The target, a RES domain-containing protein from the Bacteroidota/Chlorobiota group: MADEPTADRTVLFRITHERYRDDPFSGEGGLRYGSRWASPGRRVSYAADHLATATLEKVAGVQRADLLSEMVFVRAEIDTAHVETLPRSRLPGNWNRLPAPASTRERGKAWLSENGRAPLLDVPSVVLPHGRNYVINVEHPDASELTVTETTPLLLDNRVLRQLGASLS

The starting design, an 81-residue minibinder: MKNLSPEAKKVVEEAKKLAKEYAKKGDSQGNLKLFNEILDALKGDNKELYEKARDLHIKMMADTLGYISASAMEDLFKILD

In silico complex, binder last:
């Protein structure tokens, strides 16, 4: 039998501002302000299963064409063994509520605190329900296995940017 | 709030009132709307304050997936005071 499986890599995409291109997974915003899946106090970062998912998340969250025009995307990979899936059957019933409920932060707290958990948690996207987001415990020892493979300016068609109604000047 | 027009000051003062209510509810989407309204009001009125508020928006949005906490709004209001 083969001593190694063929590569089973999870590919993920993160969109962030160009000023952070050299440290895209710092988790500083999550540490300071928290998010749907984590309270403040832990370095947590986010990525998505596809560039399109990541783009929709950023458009929904930023909602400003001038800032979106300054974004880069980061393509990264990690061994799938480092990704833990939160299946829909174990989601809190209100997981997709706006505003973000305490229940999803409680699930994230458990995942961040318990021994033996993976550095990445695979969760559904509220913005694009058929897509997945990855919550990244940046402080996890195995998070260093995350390998950046591309960093490229995010280019959005002007028709998309115009829907936001913001001036680019 | 020096160096702001009466119109911009009104936007900021109304945002402060609403942000207090949103903090009680944990209403991140309300806060996102307020932050963007303040940026719009500053852009045509005070370039220096606009750039500072914009910089905070950039830092905050890097890792929050659109979640705008009450403490983020407090940081914004400190810039404007």

The site on the target combined charged residues, including R14, R19, R32, R64, D66 and E70, with the tyrosines Y20, Y33 and Y46 and a hydrophobic patch at V62 and L67. The binder covered it with helices 2, 3 and 4 and the loop joining the last two. Every structure and binding outcome here was computed, not measured. Each variant made one swap in the best design so far, the incumbent, and was compared with it.

The binder bearing L65→S was predicted to stick to the target about as well as the starting design. In the loop after helix 3, the leucine had rested against target Y46 and E57, which the small, polar serine only grazed. Binder H57 also lost touch with target V62, and binder D63 lost a hydrogen bond to target S45. The leucine's bulk seemed dispensable, but removing it gained nothing, so the start remained the incumbent.

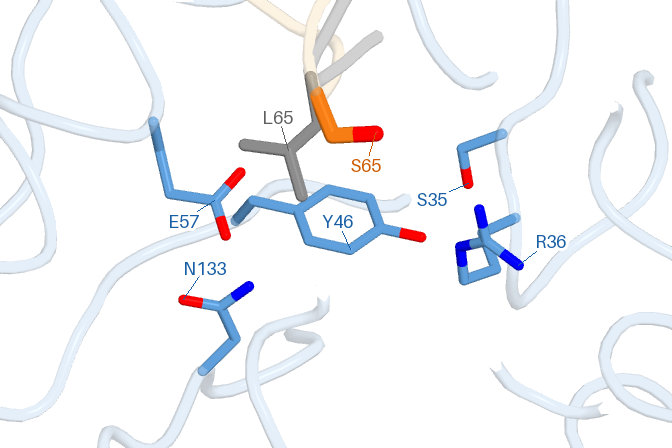
L65→S near target Y46 and E57, with the old side chain in gray, the new one in orange and target residues in blue. Only one of the repeated predictions is pictured each time, with dashes for its possible hydrogen bonds; the text counts only contacts that most of the models share.

Set against the incumbent, the D27→E variant was expected to bind about the same. This binder loop position made no lasting contact with the target as either aspartate or glutamate, so the extra length probably had nothing to act on.

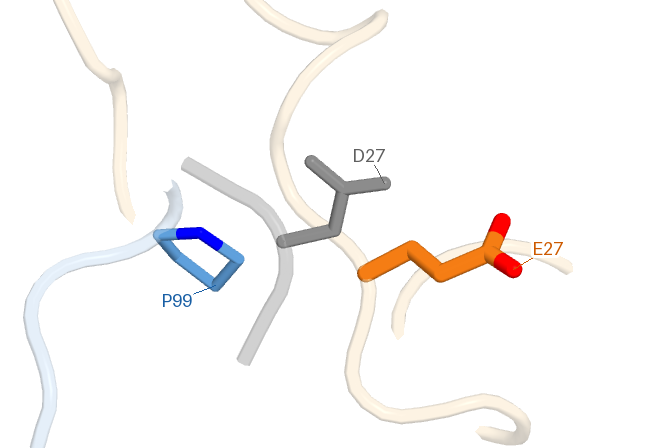
D27→E, shown with target P99.

With D63→H included, the binder tracked the incumbent closely in predicted binding. Just past helix 3, the aspartate had formed a salt bridge with target R14 and hydrogen bonds to target S45 and the backbone of E28 and G29. Histidine kept only a contact with target G29. Elsewhere, binder H57 left target V62, and binder K78 approached the similarly charged target R32. The contacts do not explain why these changes cost so little, and the incumbent kept its aspartate.

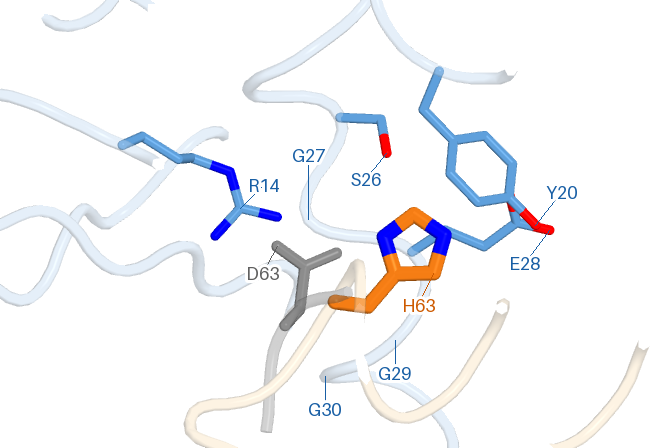
D63→H beside target R14 and the stretch from S26 to G30.

The D75→E swap left the modelled interaction undisturbed. From helix 4, either acid formed a salt bridge with target R32 and a hydrogen bond to target Y33. The site apparently had room for a longer side chain ending in the same carboxylate.

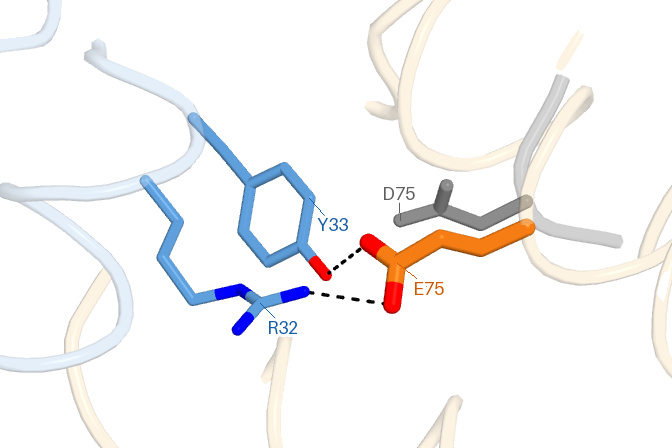
D75→E with target R32 and Y33.

When M60→A was made, binding was predicted to be better. This helix 3 position lay against target Y33 as methionine and still did as alanine. Around it, binder T64 came to touch the same tyrosine, binder D63 settled against target S45, and binder R54 gained a salt bridge with target D66. Alanine is compact and favors helices, so it may have let this stretch sit more snugly than the long, flexible methionine did. The variant became the incumbent, and A60 was carried forward.

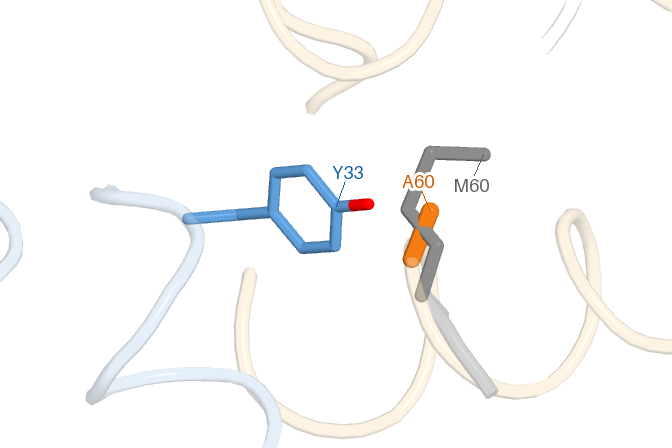
M60→A next to target Y33.

The L65→P variant's computed binding fell short of the new incumbent's. The loop leucine had touched target Y46, E57 and N133, whereas proline merely brushed target E57 and G61. Binder R54 gave up its bridge to target D66 while binder K43 gained one, binder I58 lost target R19, and binder T64 shifted from target Y33 to S35. Since serine had been tolerated here, lost bulk is an unlikely explanation. More plausibly, proline's ring restricted the backbone and disturbed the loop.

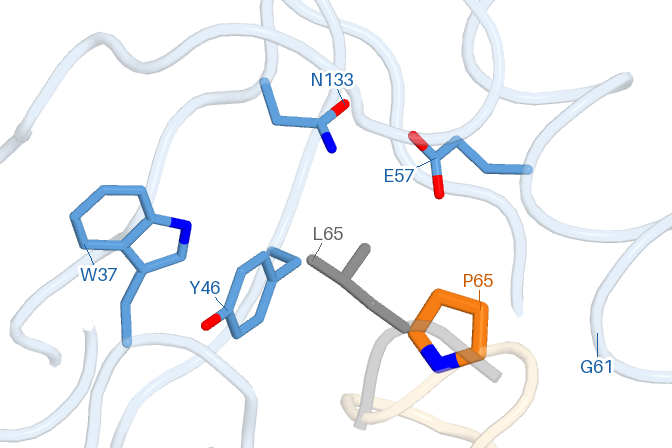
L65→P among target Y46, E57, G61 and N133.

A binder carrying I58→N was expected to hold the target about as well as the incumbent. On helix 3, isoleucine had nestled among target H17, R19, Y20 and L67. Asparagine kept H17 and Y20, and its amide added a hydrogen bond to the H17 backbone. Binder Y50 and R54 lost their polar links to the target's D66 and E70 patch, while binder K43, L56 and Y67 picked up target D66, Y33 and P99, respectively. The gains and losses may have cancelled, and isoleucine stayed.

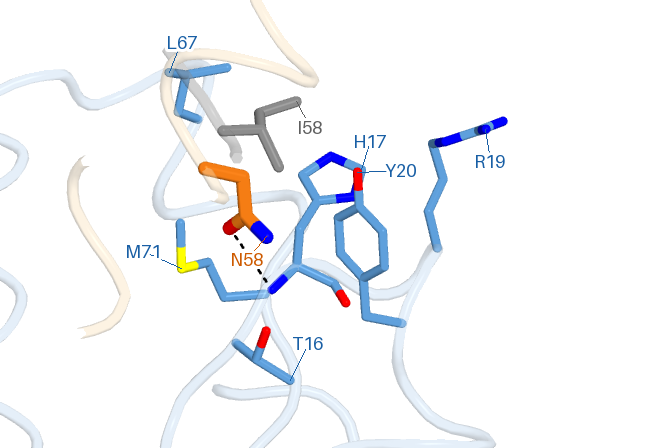
I58→N with target H17, R19, Y20 and L67.

Compared with the incumbent, the T64→F variant was predicted to bind more weakly. The loop threonine had leaned on target Y33, but phenylalanine lay against target Y46, A47, E57 and N133. Binder L56 and K59 now met target Y33, and binder K43 replaced R54 as the partner of target D66. Meanwhile, binder I58 lost target R19 and binder M61 lost target V62. Fitting the large ring seems to have shifted the binder, at a cost its new contacts did not repay.

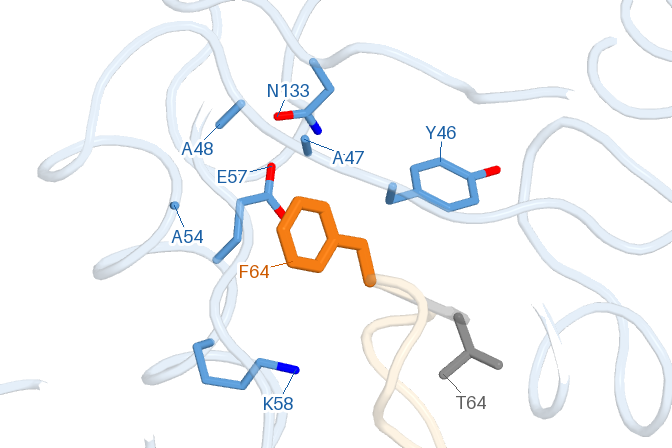
T64→F near target Y46, A47, E57 and N133, with the old binder laid onto the new pose.

With H57→L in place, modelled binding stayed close to the incumbent's. The helix 3 histidine had spanned target V62 and L67, while leucine reached only L67, and binder T64 came away from target Y33. A hydrophobic contact with L67 was apparently enough in this design, though the swap was not kept.

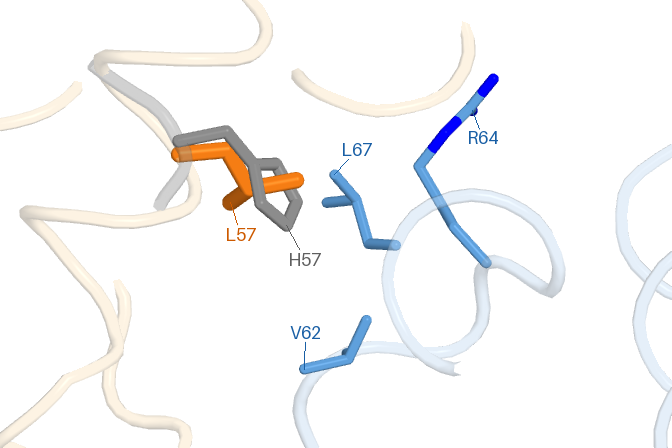
H57→L facing target V62, R64 and L67.

The M61→S swap reinforced the predicted interaction. Near the end of helix 3, methionine had pressed against target G61 and V62. With serine, the position instead made a hydrogen bond through its backbone to target K58. Helix 2 also engaged target V62, with binder L32 touching it and binder N36 hydrogen bonding to its backbone. Binder R54 lost target D66, and binder T64 lost target Y33. Because the serine's new bond did not use its hydroxyl, the benefit may have come from its small size, which left room for helix 2 to close in. The incumbent now carried both A60 and S61.

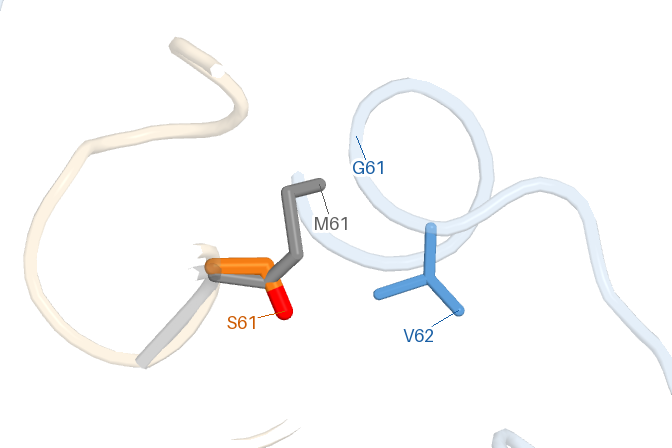
M61→S beside target G61 and V62.

When L65→D was made, binding was expected to be comparable to the new incumbent's. The loop residue traded its contacts with target Y46 and E57 for a salt bridge with target R36, a natural partner for an acid. Binder K59 gained target Y33, while binder D63 sat less closely against target G27 and S45. As the serine variant had suggested, this position did not appear to need a hydrophobic side chain.

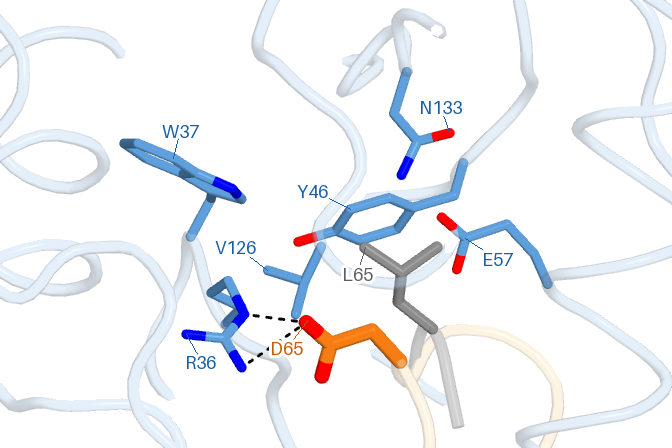
L65→D among target R36, W37, Y46 and E57.

The H57→M variant underperformed the incumbent in predicted binding. Methionine kept this helix 3 position against target L67 but lost target V62. Binder L32 and N36 also let go of V62, although binder R54 regained its bridge to target D66. Leucine had dropped V62 without penalty, but that was before S61 brought helix 2 onto it. In the newer arrangement, histidine may have been supporting that whole cluster.

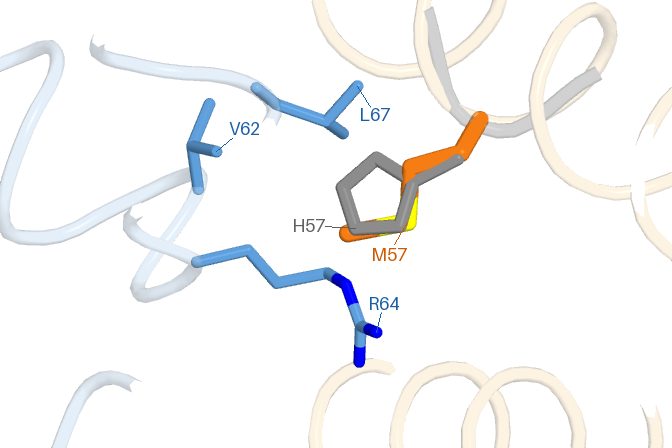
H57→M with target V62, R64 and L67.

The binder bearing D75→Y was predicted to stick less well than the incumbent. On helix 4, the salt bridge to target R32 and hydrogen bond to target Y33 gave way to glancing contact with both. Binder S71 also lost target Y33, and binder D63 lost target G27. Given that glutamate had been tolerated, the likely cause was the exchange of a carboxylate for a bulky, neutral ring.

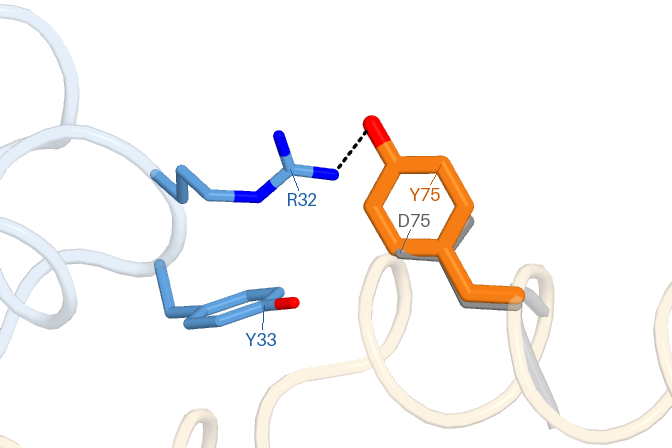
D75→Y beside target R32 and Y33.

Next to the incumbent, the D55→E variant was computed to bind about equally. Both acids reached from helix 3 to form a salt bridge with target R19, though binder R54 slipped off target L67 in the variant. With the charge preserved, side-chain length seemed to matter little.

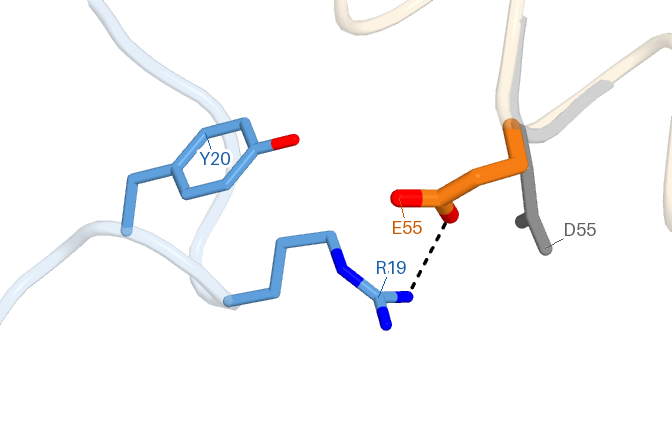
D55→E near target R19 and Y20.

With H57→V included, the binder was expected to trail the incumbent. The short, branched valine hardly reached target L67 and missed V62. Binder L32 lost target G61 and V62, and binder N36 lost its hydrogen bond to the V62 backbone. This echoed the methionine variant, strengthening the inference that histidine on helix 3 helped seat helix 2 once S61 was present.

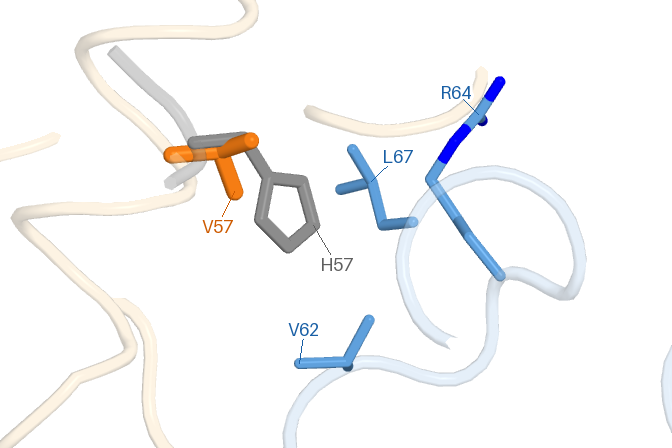
H57→V opposite target V62, R64 and L67.

The Y50→H swap left predicted binding essentially unchanged. The helix 3 tyrosine had hydrogen bonded to target D66, whereas the shorter histidine found no consistent partner, and binder R54 lost its contact with target L67. That hydrogen bond probably contributed little, as is common where water can take its place.

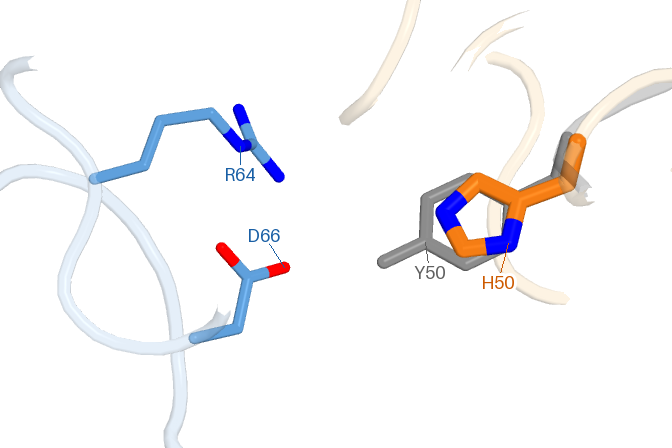
Y50→H with target R64 and D66.

When D63→Q was made, binding was predicted to be poorer. The loop aspartate had paired with target R14 and hydrogen bonded to target S45 and the G29 backbone. The longer, neutral glutamine touched target G29, G30 and Y46 but made none of those bonds. Lost charge may not be the whole story, since histidine had shed the same bonds harmlessly in the starting design. Either glutamine fitted less well, or the network mattered more with A60 and S61 present.

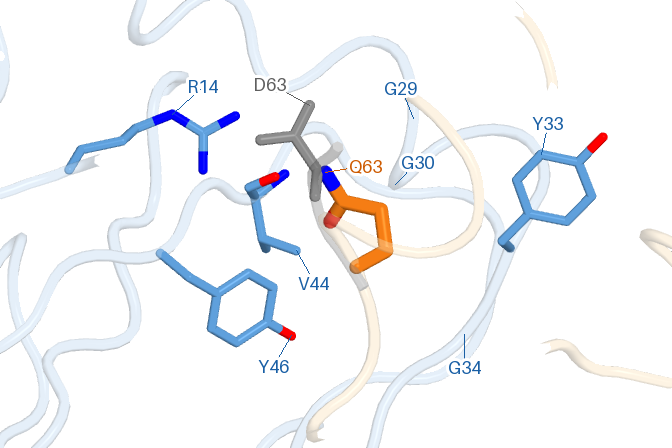
D63→Q among target R14, G29, G30 and Y46.

The best design overall combined M60→A and M61→S, and its predicted binding was far better than the start's, with a confidently modelled interface.

Its sequence: MKNLSPEAKKVVEEAKKLAKEYAKKGDSQGNLKLFNEILDALKGDNKELYEKARDLHIKASADTLGYISASAMEDLFKILD

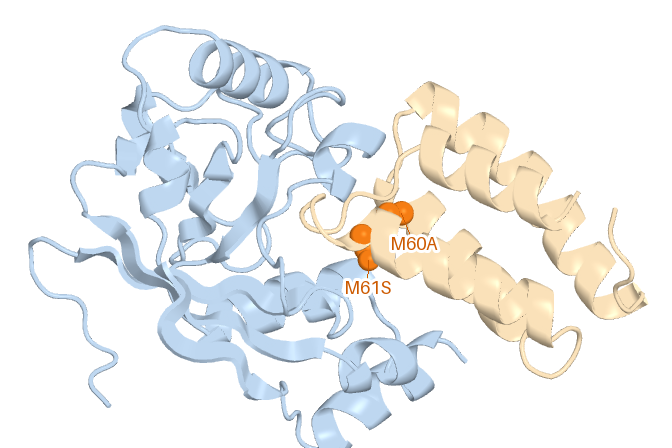
The final complex, with the target in pale blue, the binder in pale orange and the side chains from M60→A and M61→S as orange spheres.

Against this target, the predictions favored small side chains near the end of binder helix 3: alanine at 60 against target Y33, and serine at 61 with its backbone bonded to target K58. In that setting they preferred histidine at binder 57, spanning target V62 and L67, with binder L32 and N36 gathered around V62. They also favored aspartate at binder 63, facing target R14 and S45, and either acid at binder 75, facing target R32 and Y33. Salt bridges from binder D40 to target R64 and from binder R54 to target E70 were part of the modelled interface too, though neither position was varied.

The predictions were more relaxed elsewhere on the binder, accepting either acid at 27 and 55, histidine at 50, asparagine at 58, and serine or aspartate at 65. They argued against proline at 65, phenylalanine at 64 and tyrosine at 75 and, with both small residues in place, against glutamine at 63 and methionine or valine at 57.